Changing a nanobody against a MerR-type protein

A helical phenylalanine, with leucines and a tyrosine nearby, marks this site on the target, an HTH merR-type domain-containing protein from Desulfobacterales. The binder is a nanobody. Every structure and every effect on binding here is a computed prediction, not a measurement.

Target sequence, possibly one domain of the protein: MNIQDYSIGDTAKFSGASMKQIRNWEAKGYIPTADRVVSGDRSYRRFNLKQLELITSIKNLLDEGYTLPAAAEKAASEMR

Starting nanobody: QVQLQESGGGSVQPGGSLTLSCAASGYILRILMMGWFRQAPGKENEGVAAIYIDEGSITYADSVKGRFTISRDNAKDTVYLRMNSLKPEDTAIYYCASIIILSPNGSNRFYWGQGTQVTVSS

Modelled complex:
């Protein structure tokens, strides 16, 4: 585990979002496209600390009752 | 009302040592990660060292391996960063950060301290 390089599984654990949510948010453009690392014939998403923090904020805002578009916009505006 | 409070920053000559501490306080159900991050003037935030509590693992940035040691006091929700053989390039504001669970439903929160200045110069 690297302090600024997280798998999608670690990102889900630390953010509280599901891996499915994270993939969906990336596909819809609510979070930046994650870097990809190739190992064998597979490609794996890698997330940095800023992305983890953003994903965590979106998850918490959804839990508070915001819609996904509103949560994503608010989370992005609150990033340091 | 979780708060992270850093202390121990200051100025030292190259080759010197400092120990930073970070205490977490407030109503905390569980800590998932505590660590140290730094931001030098004109540079992006850089991870320095972290403890991942459930995994029982410690990670260091390559630039500090062998010089810095992170440790934890479970009884006080406190982590320390012992910094030896300090170099001018270690000059930065050092931030404590943590991922903390506040409730049984896994409501995870990212917390940052206010930062403490470390200056290494002749």
């Amino acid at each position: 585990m690297n302090i600024q390089d997280y798998s999608i599984g670690d990102t889900a654990k630390f953010s509280g979002a599901s891996m499915k949510q994270i993939r969906n948010w990336e596909a819809k453009g609510y979070i930046p496209t994650a870097d990809r690392v190739v190992s064998g014939d597979r490609s794996y998403r890698r997330f940095n600390l800023k992305q983890l923090e953003l994903i965590t904020s979106i998850k918490n805002l959804l839990d508070e009752g915001y819609t996904l578009p509103a949560a994503a916009e608010k989370a992005a505006s609150e990033m340091r | 009302q979780v708060q992270l409070q850093e202390s121990g920053g200051g100025s030292v000559q190259p080759g010197g040592s400092l120990t930073l501490s970070c205490a977490a306080s407030g109503y905390i159900l569980r800590i998932l990660m505590m660590g140290w991050f730094r931001q030098a003037p004109g540079k992006e935030n850089e991870g320095v060292a972290a403890i991942y509590i459930d995994e029982g693992s410690i990670t260091y940035a390559d630039s500090v391996k062998g010089r810095f040691t992170i440790s934890r006091d479970n009884a006080k929700d406190t982590v320390y960063l012992r910094m030896n053989s300090l170099k001018p390039e270690d000059t930065a504001i050092y931030y404590c950060a943590s991922i903390i669970i506040l409730s049984p439903n896994g409501s995870n929160r990212f917390y940052w301290g206010q930062g403490t200045q470390v200056t290494v110069s002749s």

Numbering is sequential along each chain, with no antibody scheme. Mutations are always in the binder, and each variant is compared with the working design, the best one so far.

1. For binding, is T59→D an improvement or a regression? Prediction: Neither; it performs on par. In CDR2, threonine rests against target N2, whereas aspartate hydrogen-bonds to that residue's backbone and touches target I3. The trade appears even, and T59 stays.

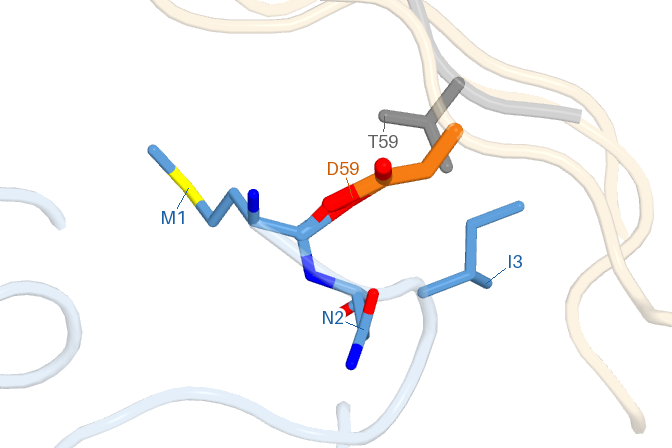
T59→D beside target M1, N2 and I3, with the old side chain gray, the new one orange and the target's residues blue. The close-ups each come from a single predicted structure, whose polar contacts are dashed; only those that persist from model to model count as bonds in the text.

2. Can I make A50→W/Y52→W/T59→Y without losing binding? Prediction: No, binding likely drops sharply. In CDR2, A50 touches target I3, T59 touches target N2, and Y52 lies against target M1, I3, Y6 and F14, hydrogen-bonding to Y6. The variant cannot be placed reliably, perhaps because the larger rings crowd this patch.

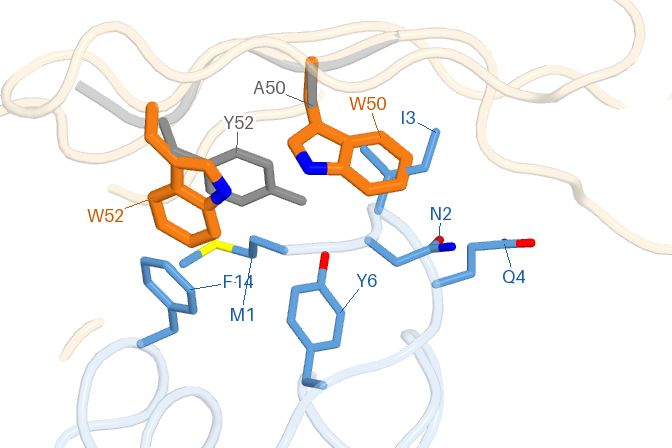
Y52→W and A50→W laid onto the earlier pose, near target M1, I3, Y6 and F14.

3. Does L32→F/N108→L weaken or strengthen binding? Prediction: It weakens it greatly. L32 in CDR1 touches target F14, while N108 in CDR3 hydrogen-bonds to the backbone of target K13 and F14. Leucine's side chain cannot make those bonds, but no dependable pose emerges and either mutation could be responsible.

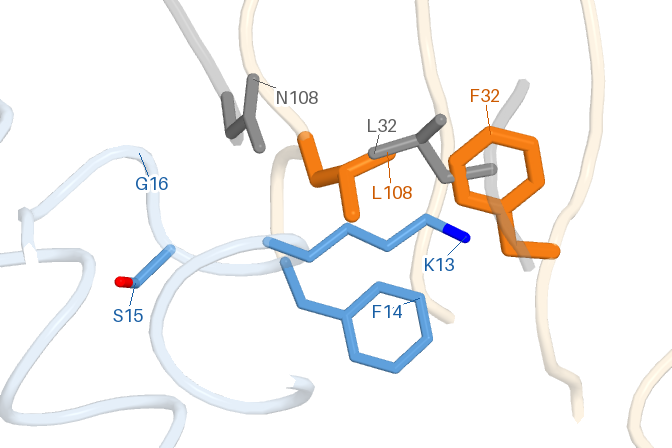
N108→L and L32→F beside target K13, F14, S15 and G16.

4. Is there any binding benefit from A50→S/D54→E? Prediction: None; it is a large liability. In CDR2, serine brings a hydroxyl where alanine meets the target's nonpolar I3, and glutamate lengthens the side chain that pairs with target K13. These look like mild changes, yet the pose becomes uncertain, leaving no new contacts to explain the loss.

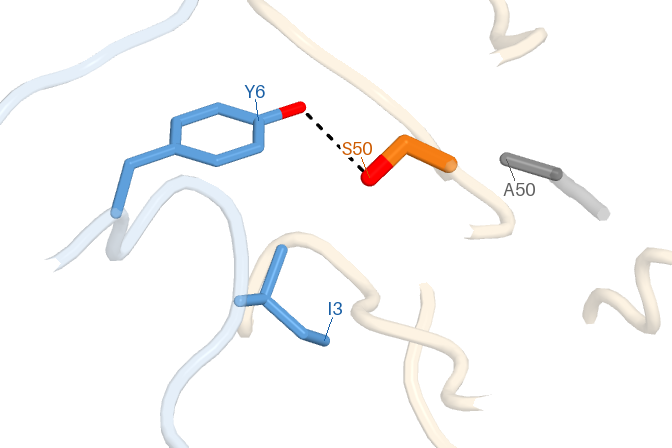
A50→S beside target I3 and Y6.

5. Is I100→V/S107→R/F110→V a better binder than the working design? Prediction: Yes, it is the better binder. In CDR3, position 100 has no stable target contact before or after. S107 grazes target N60, and arginine extends that light touch to the acidic D63 and E64. V110 keeps phenylalanine's contacts with target L49 and E53 but gives up L52. Elsewhere, binder M33 meets target L49 and binder F37 and N45 engage target Q4, while binder D54 loses its salt bridge and W112 its packing against target E53. The interface may settle more comfortably, though no single mutation can take the credit. All three are carried forward.

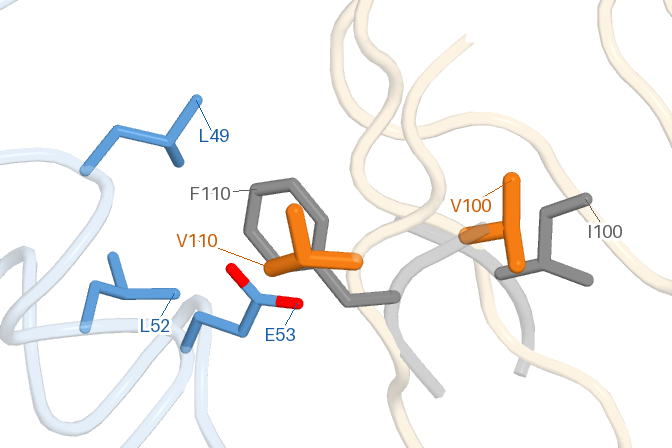
F110→V and I100→V, with target L49, L52 and E53.

6. After I99→F, does binding go down? Prediction: Yes, a long way. I99 in CDR3 sits against the target's hydrophobic F14, L49 and L52. Phenylalanine keeps these and adds target T56, but binder N108 and V110 lose their packing against target S15 and L49, respectively. The ring may be too bulky for its neighbours to stay seated.

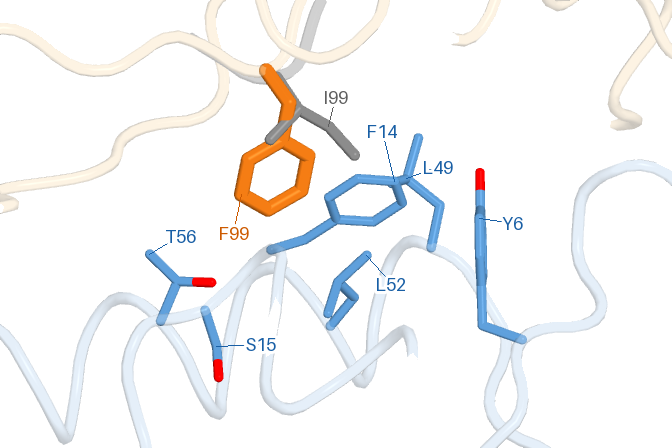
I99→F among target F14, S15, L49, L52 and T56.

7. Is A50→W/Y52→S/I99→D a step forward or back for binding? Prediction: A large step back. It adds bulk beside target I3, removes the ring that meets target Y6, and puts a charge where isoleucine meets target F14, L49 and L52. Any of these could disrupt nonpolar packing, and no reliable pose is found.

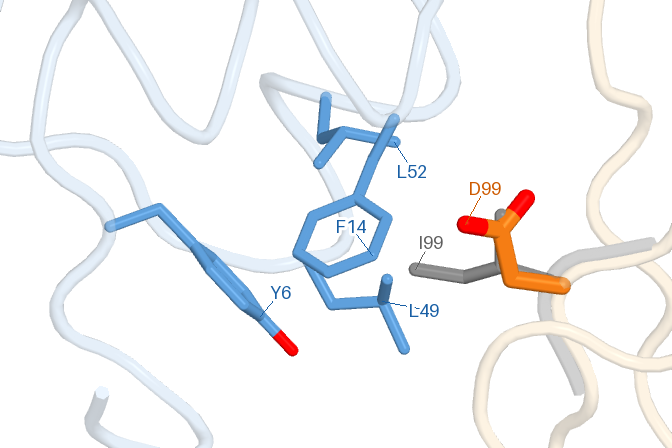
I99→D laid onto the earlier pose, among target Y6, F14, L49 and L52.

8. Can I introduce L32→M/S57→L without giving up binding? Prediction: Yes, binding should improve. Methionine keeps leucine's contact with target F14. In CDR2, S57 has no stable contact, whereas leucine just brushes target M1. A better nonpolar fit is plausible, though the contacts change too little to say. Both mutations join the working design.

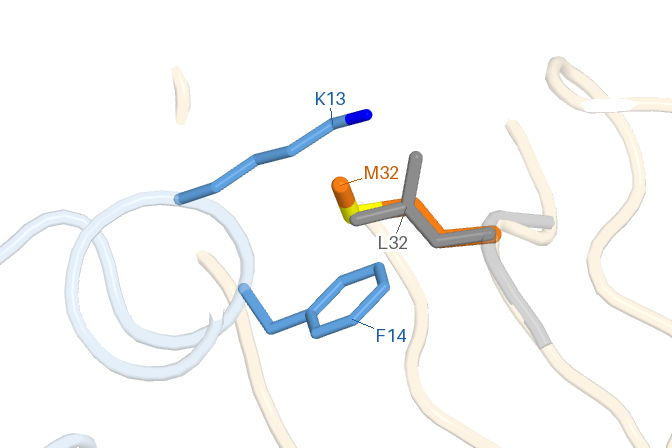
L32→M beside target K13 and F14.

9. Does A97→G strengthen binding or weaken it? Prediction: It weakens it severely. Alanine, at the base of CDR3, only grazes target L49, and glycine has no lasting contact. Binder Y52 even gains a hydrogen bond to the backbone of target N2. The contacts do not explain so large a loss; glycine may loosen the loop.

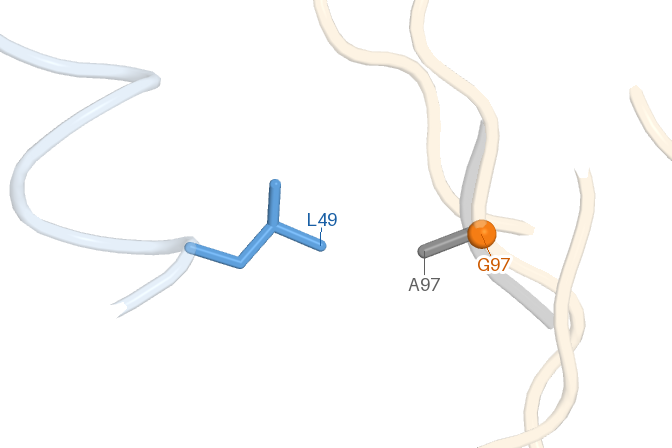
A97→G beside target L49.

10. Does P104→D bring any binding benefit? Prediction: Yes, a benefit is expected. Neither residue makes a stable target contact at this CDR3 position, but binder R107 now lies against target N60. The effect may be indirect, with the loop settling differently once freed from proline's ring. D104 is kept.

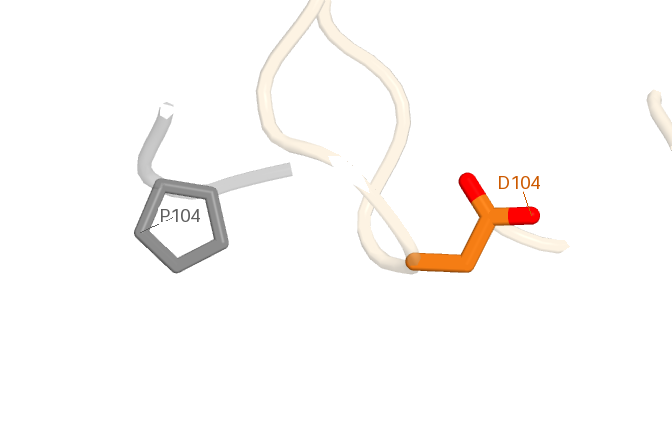
P104→D, with the old binder laid onto the new pose and no target residue close enough to draw.

11. Does Y52→T make a better binder than the working design? Prediction: No, a much poorer one. Threonine touches target F14 but loses tyrosine's contacts with target M1 and Y6, including the hydrogen bond. The pose shifts: binder M33 gains packing, while framework F37 and N45 let go of target Q4. Tyrosine's reach seems to help hold the target's N-terminal loop against the binder.

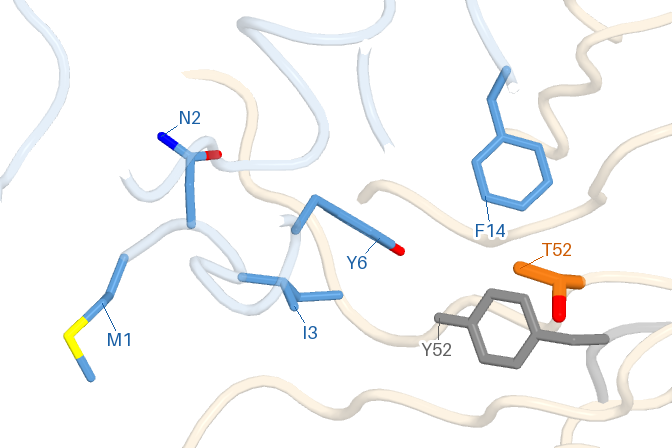
Y52→T near target M1, I3, Y6 and F14.

12. With R107→K, does binding fall? Prediction: No, it stays level. Both side chains rest against target N60. Arginine forms a salt bridge with target E64, while lysine pairs with target D63 and comes near the like-charged target K59. Either positive residue appears to suit this acidic edge, and R107 stays.

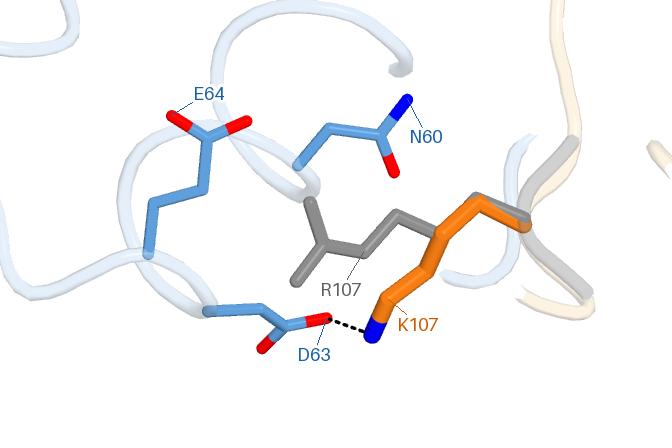
R107→K beside target N60, D63 and E64.

13. For binding, is Y52→L/R107→L/N108→K an improvement or a regression? Prediction: A large regression. Binder L52 keeps only target F14, and L107 touches target N60 but cannot pair with E64. K108 hydrogen-bonds to the target backbone at K13 instead of F14, and loses asparagine's packing against F14 and S15. The cost may be shared among these losses.

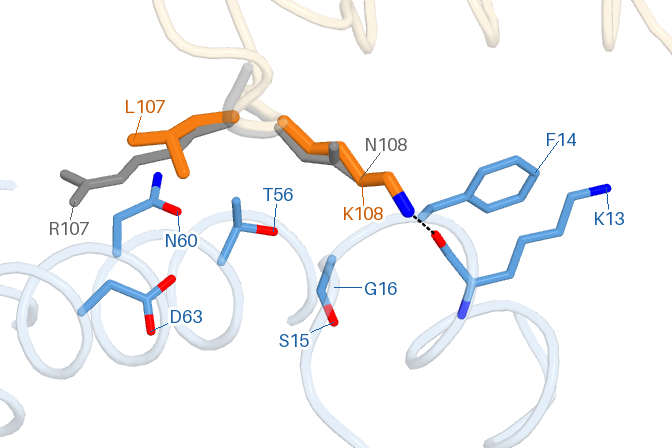
N108→K and R107→L near target K13, F14, S15 and N60.

14. Can I use I99→V/R109→L and keep binding intact? Prediction: No, binding likely falls steeply. The shorter valine touches target F14 but no longer reaches L49 or L52. In CDR3, R109 by now only grazes target T56, and leucine grazes T56 and N60. An underfilled hydrophobic patch is a plausible cause, though the two effects cannot be separated.

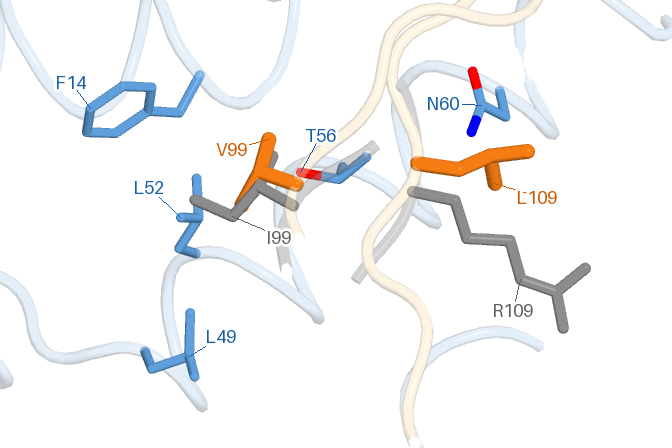
I99→V and R109→L with target F14, L49, L52, T56 and N60.

15. Is binding weaker or stronger with Y52→F/I99→T/N108→Y? Prediction: Far weaker. The variant removes the hydroxyl that bonds to target Y6, brings a polar group to the target's leucines, and replaces the amide that bonds to the backbone of target F14. With no trustworthy pose, the share of each is unknown.

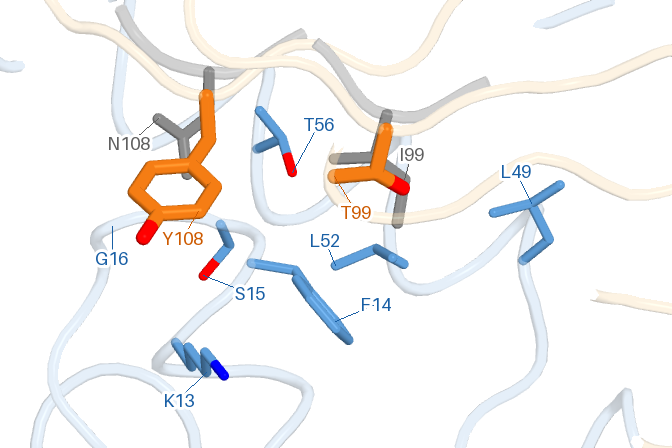
N108→Y and I99→T near target F14, S15, L49 and L52.

16. Is any binding gained from Y52→R/V110→I? Prediction: None; much is lost. Arginine lies against target Y6 and F14 and gains a salt bridge with D10, but loses target M1 and the hydrogen bond to Y6. I110 trades target L49 for L52, and binder F37 and A50 lose target I3. The new charge pair apparently cannot offset the disturbed packing.

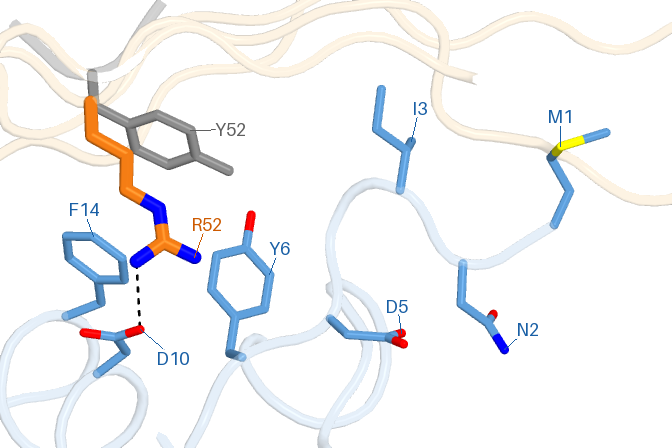
Y52→R near target M1, Y6, D10 and F14.

17. Would Y52→D/N108→E/R109→S bind better than the working design? Prediction: No, far worse. Acids replace the two residues that hydrogen-bond to target Y6 and the F14 backbone, and serine replaces an arginine that skims target T56. No pose is convincing. Negative charges may be costly beside target F14, and glutamate cannot donate a hydrogen bond as asparagine does.

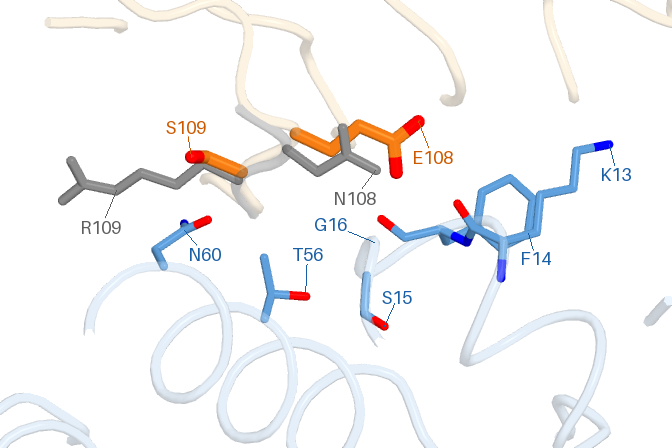
N108→E and R109→S laid onto the earlier pose, near target F14, S15, T56 and N60.

18. After Y52→T/I99→L, does binding decline? Prediction: Yes, steeply. Threonine only skims target Y6, giving up tyrosine's packing and hydrogen bond. Leucine keeps target F14 but misses L49 and L52, suggesting that branching matters as well as size. Y52→T is already heavily penalized alone, so leucine's own cost is uncertain.

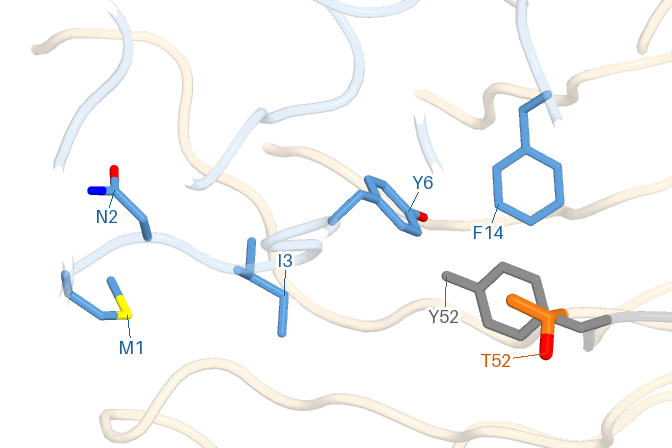
Y52→T beside target M1, I3, Y6 and F14.

The best design overall comes from variant 10 and carries L32→M/S57→L/I100→V/P104→D/S107→R/F110→V. It is predicted to bind far better than the starting nanobody, with a confidently modelled interface.

Final nanobody: QVQLQESGGGSVQPGGSLTLSCAASGYILRIMMMGWFRQAPGKENEGVAAIYIDEGLITYADSVKGRFTISRDNAKDTVYLRMNSLKPEDTAIYYCASIVILSDNGRNRVYWGQGTQVTVSS

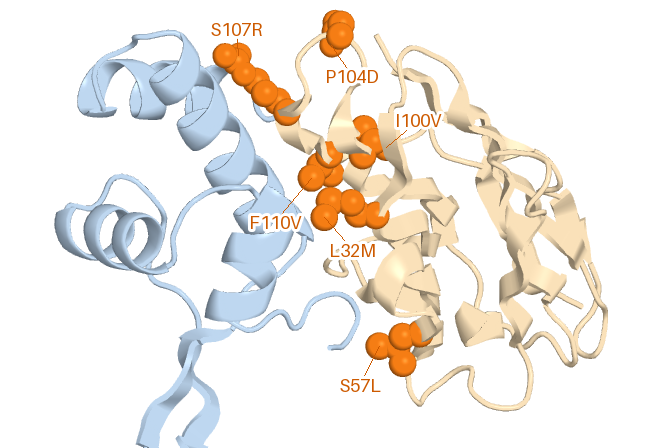
The whole final complex, with the target pale blue, the binder pale orange and side chains that differ from the start as orange spheres.

The predictions favor a closely fitted nonpolar surface over target F14, L49 and L52. Binder I99 spans that patch, supported by M32, M33, F37, V110 and W112. On one side, they favor tyrosine at binder position 52, bonding to target Y6, and a small alanine at 50 against target I3. On the other, they favor asparagine at binder position 108, bonding to the target backbone, and arginine or lysine at 107, facing target D63 and E64. The evidence for positions 50 and 108 comes only from combined mutations.

The predictions also favor keeping binder A97 and choosing aspartate over proline at 104, although these make little or no contact. They argue most directly against phenylalanine at 99, threonine at 52 and glycine at 97, and more broadly against combinations that replace the binder's Y52, I99 or N108.